# Shaping a nanobody against RimP

A glutamate sits on a strand of our target, with one loop of a nanobody gathered around it. The target is ribosome maturation factor RimP from Spirochaetota. Every complex we look at is a computed model, and every binding outcome is a prediction rather than a measurement.

Here is the target: MNNPAVKEQVLEIVQEVARDQGYMIYEAKMLPRGPNTRIIIKLDSLKSISLSDCEAFTKEFTVRLDASGVLPNYSTEVSSPGINREVRSIDEFRRFQGSPVKAVFHEEQGAHIFFKGRIDSVEGDTIILKDEREALAVEFRAIKSAHLEF

And here is the starting nanobody: QVQLQESGGGLVQAGGSLRLSCAASGRVDSNFVFGWFRQAPGKEREFVAAVTGIEQTTYYADSVKGRFTISRDNAKNTVFLQMNSLKPEDTAVYYCAGGRPPVRMSRSSYYDYWGKGTQVTVSS

In silico complex, binder last:
């Protein structure tokens, strides 16, 4: 079930419900599972997202998706990222500015460096991380992985 | 290649003020980090202040916070250190430094370019 037109229509419905309920989409994907399609949606917000919030999203999404008729058989999983939320883009670093983070990055010599601190600022493609002792300026492309740490 | 030239050092009485300048020439990218370091006789070079390029976010050593202000004029590729309420313990050679990410701002080893330094002497 990787029809680009169907995927585009489903993702549009995801975005519409998210907008109406005041969420961003952390992740949305469609996975074939035999005759069915598994739709996985992770909601994102600056506020806490409860189980009942995810249930309310699921109800509205299902109503709209069924009415559209684009998928005859599917299952949904709606959640929030929880702990260890990955930070995957410059826009996410900007959005979560001020938040605690752990990051691993490469220096030009090939060594991996670990930094645990806060996202202090985002300056073009450069991320500024800060802990109690120092600040680090690092290019986004050099970050191997980064996760929020609440 | 980046070249850095400090100016504005001199002799000043305690409680006075001094403004250091650092002219940068060459390829100064927008993500370039500038810093000021200082070294008193018999001591290791120590961090004073740093400033980022685009947002001009500033960082200071605890010993100078509230008294010194780092700034930059990106149009002129010039970095400044305004030093107020100077104390005899601020006496040192002050160095302008610059680096491209990654930069640990308080660590001199992460800065690739250095000026020759300018002497600041604060008398009692």

We number each chain sequentially, without an antibody numbering scheme, so our glutamate is target E123. In the binder's CDR2, T52 and T57 hydrogen-bond to it, I54 and E55 rest against it, and Y59 reaches target D120, I128 and A135. In CDR3, V103 and M105 pair backbone to backbone with target A137 and A135, while R104 and R107 form salt bridges with target E134.

Each design modifies the best binder so far, which we call the baseline.

## I54Q and P101A

Following I54Q and P101A, the complex shows impaired predicted binding. Q54 trades packing against target E123 for a hydrogen bond to the G124 backbone. In CDR3, proline lies against target A137 and V138, whereas alanine keeps only V138. We cannot apportion the loss between the changes, and we keep neither.

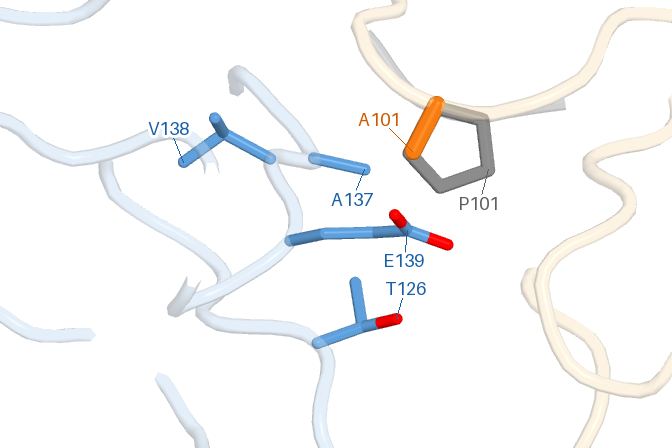
Here is P101A beside target A137 and V138, with the old side chain gray, the new one orange and target residues blue. Dashes in these pictures mark polar contacts in a single prediction; a bond that most other predictions lack is treated as absent in the text.

## T52I and P101T

With T52I and P101T on the binder, predicted affinity roughly matches the baseline. Position 52 leaves target E123 for T126 and I128, and binder I54 also loses its packing on E123. T101 covers target A137 and V138, as proline does. New nonpolar contact may offset the lost hydrogen bond, and the baseline stays.

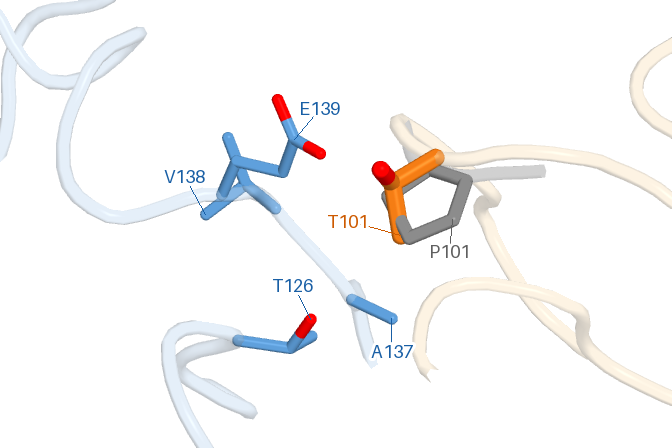
P101T appears with target T126, A137, V138 and E139.

## R104F and Y110G

In the R104F and Y110G variant, modelled recognition of the target is intact. Phenylalanine gives up the salt bridge to target E134 but spreads across I113, F115, E134 and L136. Glycine, also in CDR3, loses tyrosine's hydrogen bond to target E107. We keep the baseline, noting a hydrophobic patch within reach of position 104.

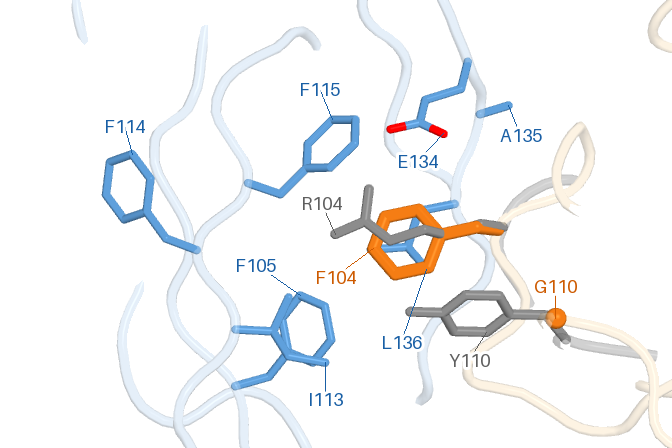
We see R104F and Y110G with target I113, F115, E134 and L136.

## P101T and V103Y

The predicted binding verdict on P101T and V103Y is much worse. The model finds no reliable placement for the binder, so we have no new contacts to read. Since P101T is tolerated alongside T52I, suspicion falls on the bulky tyrosine, placed where the binder's backbone pairs with target A137. We drop both changes.

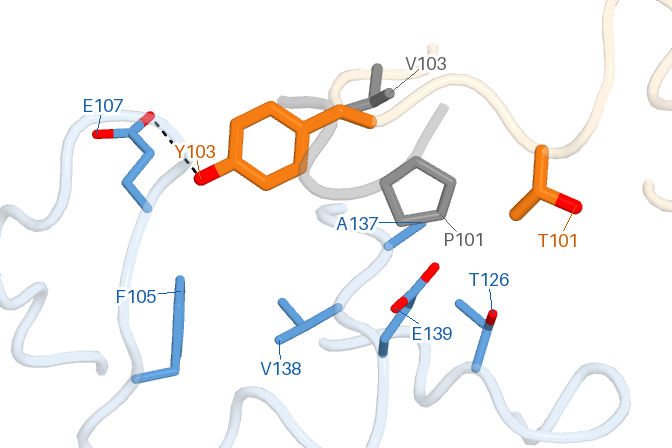
V103Y and P101T are drawn with target F105, E107, A137 and V138.

## N31D and V33P

Following N31D and V33P in CDR1, computed binding is impaired. Position 31 switches its hydrogen bond from target E139 to T126, perhaps because aspartate and glutamate repel. P33, like valine, only grazes target A137. At target E123, binder I54 gains a backbone hydrogen bond while T57 loses its bond. The baseline stands.

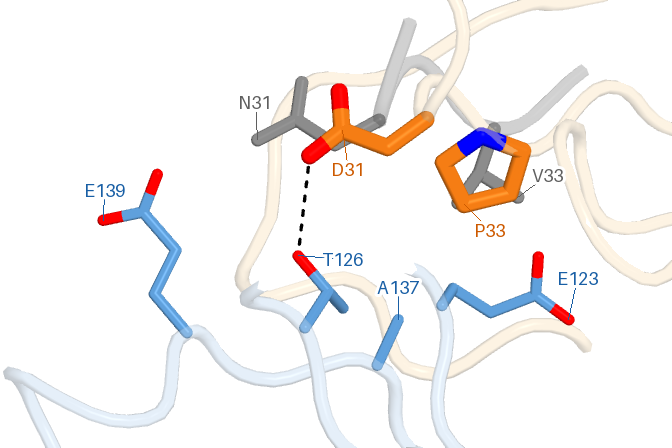
This view shows N31D and V33P with target T126, A137 and E139.

## P101L and V103Y

With P101L and V103Y, predicted affinity falls far below the baseline. L101 leaves target A137 and V138 for E123 and T126. Y103 keeps the backbone bond to target A137, meets F105 and L136, and hydrogen-bonds to E107.

Elsewhere, some hydrogen bonds appear, but binder N31 and T57 lose theirs to target E139 and E123, and binder K65 approaches the like-charged target K130. The larger side chains may be displacing the binder, and we discard them.

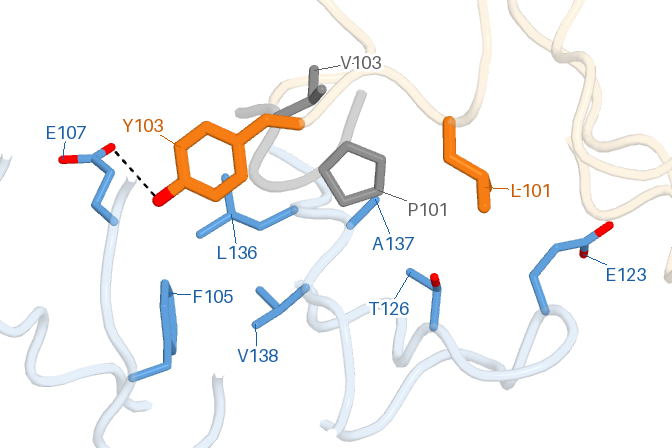
V103Y and P101L appear with target F105, E107, E123 and A137.

## T52R and V103K

In the T52R and V103K variant, predicted recognition is far poorer. Positive charges might seem suited to a site rich in glutamates, yet no dependable complex emerges. Both changes put long side chains where compact residues engage target E123 and A137. Crowding is plausible but unconfirmed, and the baseline stays.

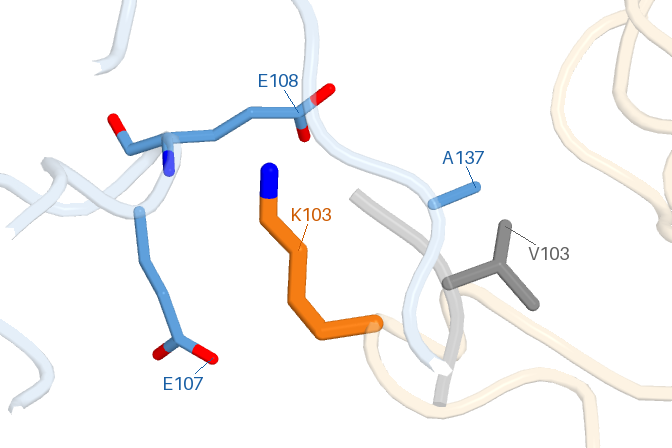
Here is V103K with target E107, E108 and A137.

## T52I and E55K

For T52I and E55K, the computed verdict is improved binding. I52 exchanges threonine's hydrogen bond to target E123 for hydrophobic contact with I128. K55 lies against target E123 as glutamate does, while binder I54 switches from packing to a backbone hydrogen bond there. Removing a like-charge pairing could help, but no salt bridge appears, and neither change is isolated. This becomes our baseline.

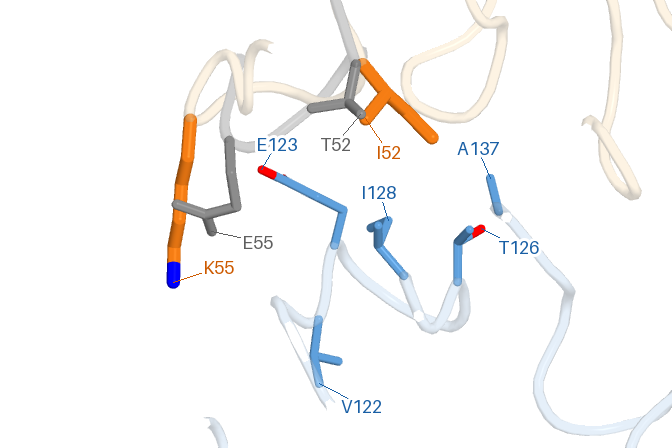
T52I and E55K are shown with target E123, T126 and I128.

## G53N and P102M

After G53N and P102M, the modelled complex shows impaired binding. Both original residues only skim the target. Now N53 in CDR2 presses on target E123, and M102 in CDR3 on F105 and L136. However, binder I54 and Y110 lose their hydrogen bonds to target E123 and E107, which may outweigh the added packing. Neither change is kept.

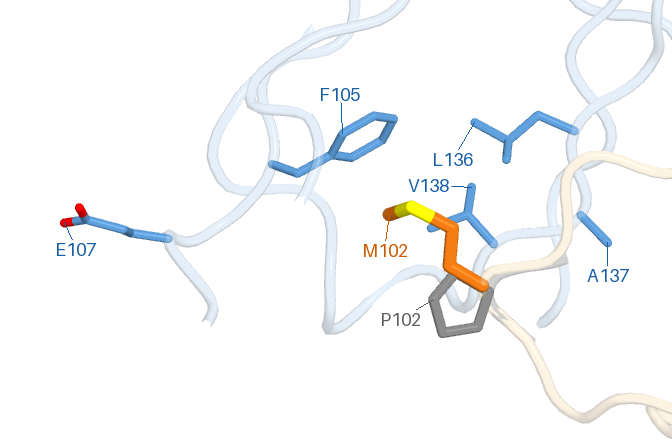
We see P102M with target F105, E107 and L136.

## R104L and S106F

With R104L and S106F in CDR3, predicted affinity rises above the baseline. Leucine surrenders the salt bridge to target E134 and settles against L136. Where serine hardly reaches target E134, phenylalanine lies along R133, E134 and A135.

Binder K55 and T57 also gain backbone hydrogen bonds to target E123, although Y110 loses its bond to target E107. Broader packing plausibly repays the lost polar contacts. We carry both changes forward.

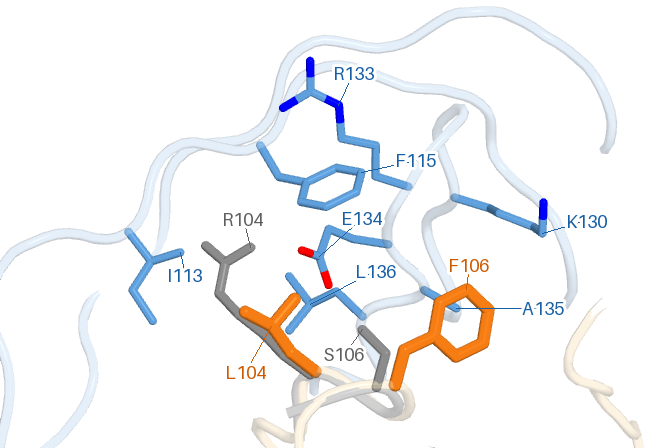
R104L and S106F appear with target R133, E134, A135 and L136.

## I54V and K55E

In the I54V and K55E variant, computed recognition is essentially intact. Both positions keep their backbone hydrogen bonds to target E123, although lysine's bond to the target V122 backbone disappears. Tolerance of a charge reversal suggests that the main chain matters more here than the charge at 55. The baseline is unchanged.

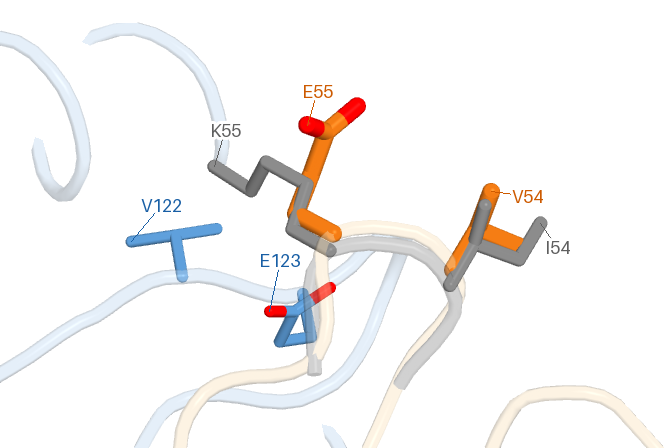
K55E and I54V are drawn with target V122 and E123.

## L104Y and F106L

The verdict on L104Y and F106L is steady predicted binding. Y104 extends beyond target L136 to F115 and E134, while L106 loses most of phenylalanine's contact. Binder M105 also slips off target I128. Gains and losses may cancel, and we retain the baseline.

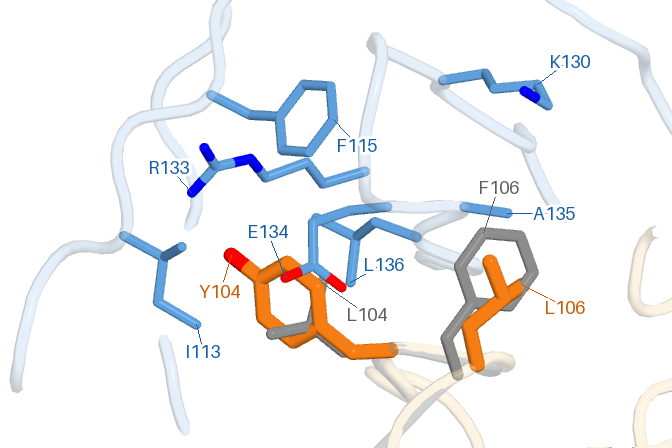
Here are L104Y and F106L with target F115, R133, E134 and L136.

## N31S and L104V

Following N31S and L104V, predicted binding is impaired. Serine loses the hydrogen bond to target E139, and valine touches target E134 instead of the hydrophobic L136. Both side chains are shorter, so either may fall short of its partner. We keep neither.

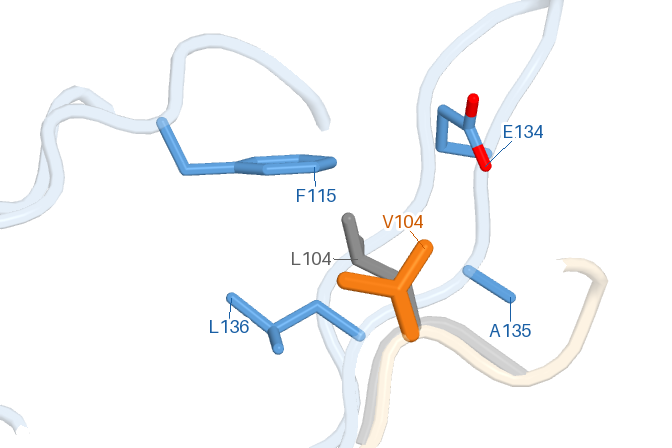
L104V is shown with target F115, E134 and L136.

## K55E and L104N

With K55E and L104N, expected affinity drops below the baseline. E55 again loses the bond to target V122, and N104 leaves target L136 to hydrogen-bond with E134. Binder I52 and M105 also shed some packing. Because K55E is tolerated alongside I54V, the lost hydrophobic contact at 104 is the likelier cause. The baseline stands.

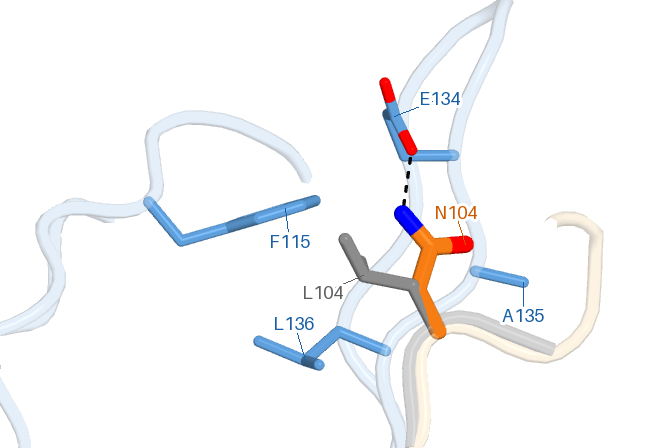
This view shows L104N with target E134, A135 and L136.

## P101I and F106P

In the P101I and F106P variant, modelled recognition is much poorer, and no trustworthy arrangement remains to inspect. Isoleucine may fit badly where proline meets target A137 through E139. Proline at 106 removes the aromatic ring covering target R133 through A135 and restricts the backbone. Either could be responsible, and both are dropped.

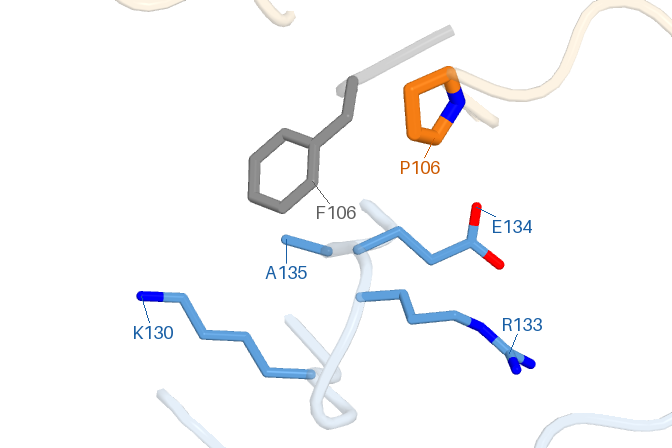
F106P appears with target K130, R133, E134 and A135.

## P101W and L104V

For P101W and L104V, the predicted binding verdict is far worse. Again the model cannot place the binder with confidence. Tryptophan may be too large for proline's place against target A137 through E139, and valine has already failed to reach target L136 in another design. We stay with the baseline.

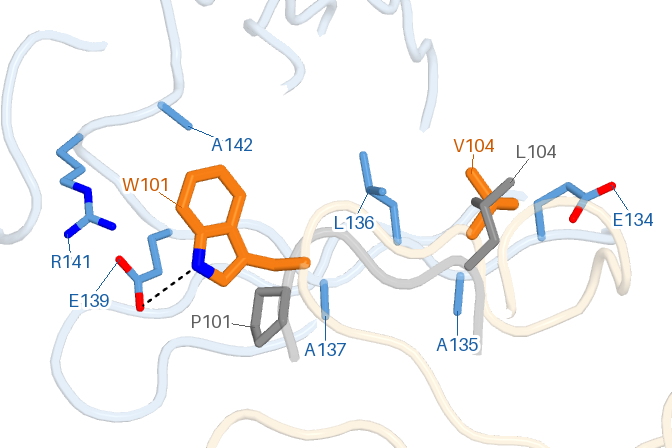
We see P101W and L104V with target E134, L136, A137 and E139.

## N31S and P102Y

Following N31S and P102Y, computed binding is about unchanged. Serine again loses the bond to target E139. Tyrosine turns proline's glancing contact into packing against target F105, Q109, L136 and V138, with a hydrogen bond to H112. One change may compensate for the other, but the baseline stays.

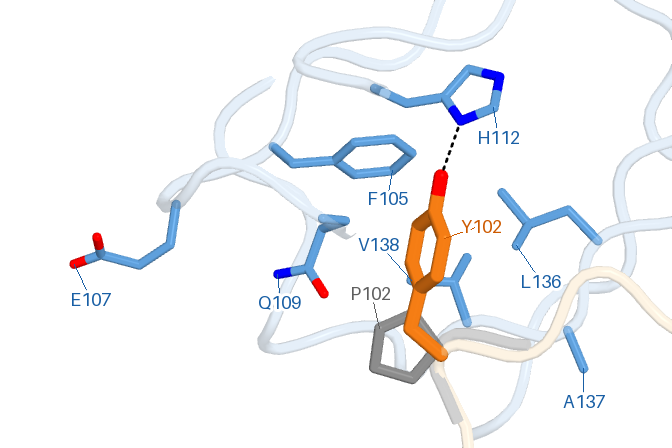
P102Y is drawn with target F105, Q109, H112, L136 and V138.

## I54P and P101A

With I54P and P101A, predicted affinity increases over the baseline. Proline has no amide hydrogen, and position 54 loses its backbone bond to target E123, but binder Q56 gains one. A101 keeps target A137 and V138 while releasing E139. Proline may favor a useful CDR2 shape, though the contacts do not settle this. P101A fares worse alongside I54Q in the starting design, so context appears to matter. We keep both changes.

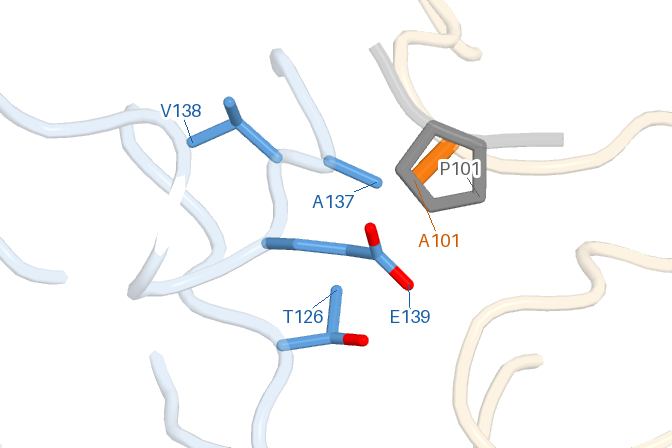
Here is P101A with target T126, A137, V138 and E139.

## T52I, I54P, E55K, P101A, R104L and S106F together

These changes give our best design, which has a confidently modelled interface and is predicted to bind far better than the start.

Its sequence is: QVQLQESGGGLVQAGGSLRLSCAASGRVDSNFVFGWFRQAPGKEREFVAAVIGPKQTTYYADSVKGRFTISRDNAKNTVFLQMNSLKPEDTAVYYCAGGRAPVLMFRSSYYDYWGKGTQVTVSS

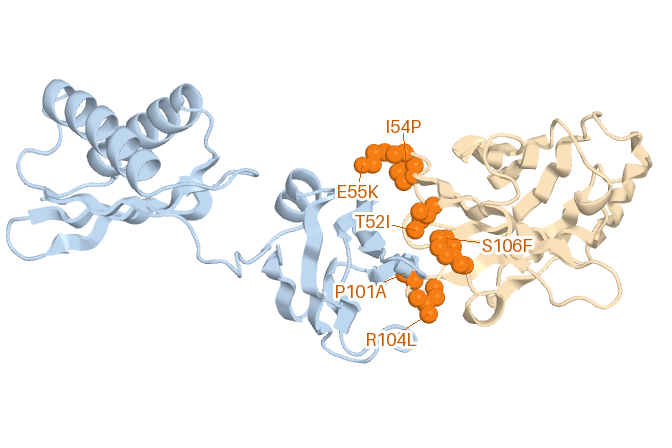
The whole final complex shows the target in pale blue and the binder in pale orange, with side chains that differ from the start as orange spheres.

So what does this target want? In CDR2, the predictions favor a loop that offers target E123 backbone hydrogen bonds, here from K55, Q56 and T57, with no clear need for positive charge at 55. Nonpolar I52 covers target T126 and I128, and aromatic Y59 spans target D120, I128, K130 and A135. In CDR1, the favored design keeps N31, a neutral hydrogen-bond donor that reaches target E139.

In CDR3, the predictions favor backbone pairing from V103 and M105 to target A137 and A135. Around that pairing, they favor a small residue at 101, a hydrophobic one at 104 long enough to reach target L136, and phenylalanine at 106, though leucine there is tolerated with Y104. Binder R107 retains the salt bridge to target E134.

The predictions argue against large side chains at 101 or 103, short ones at 104, and proline at 106, with the caution that each is seen only in paired changes. Above all, they favor added packing that leaves the backbone hydrogen bonds of both loops in place.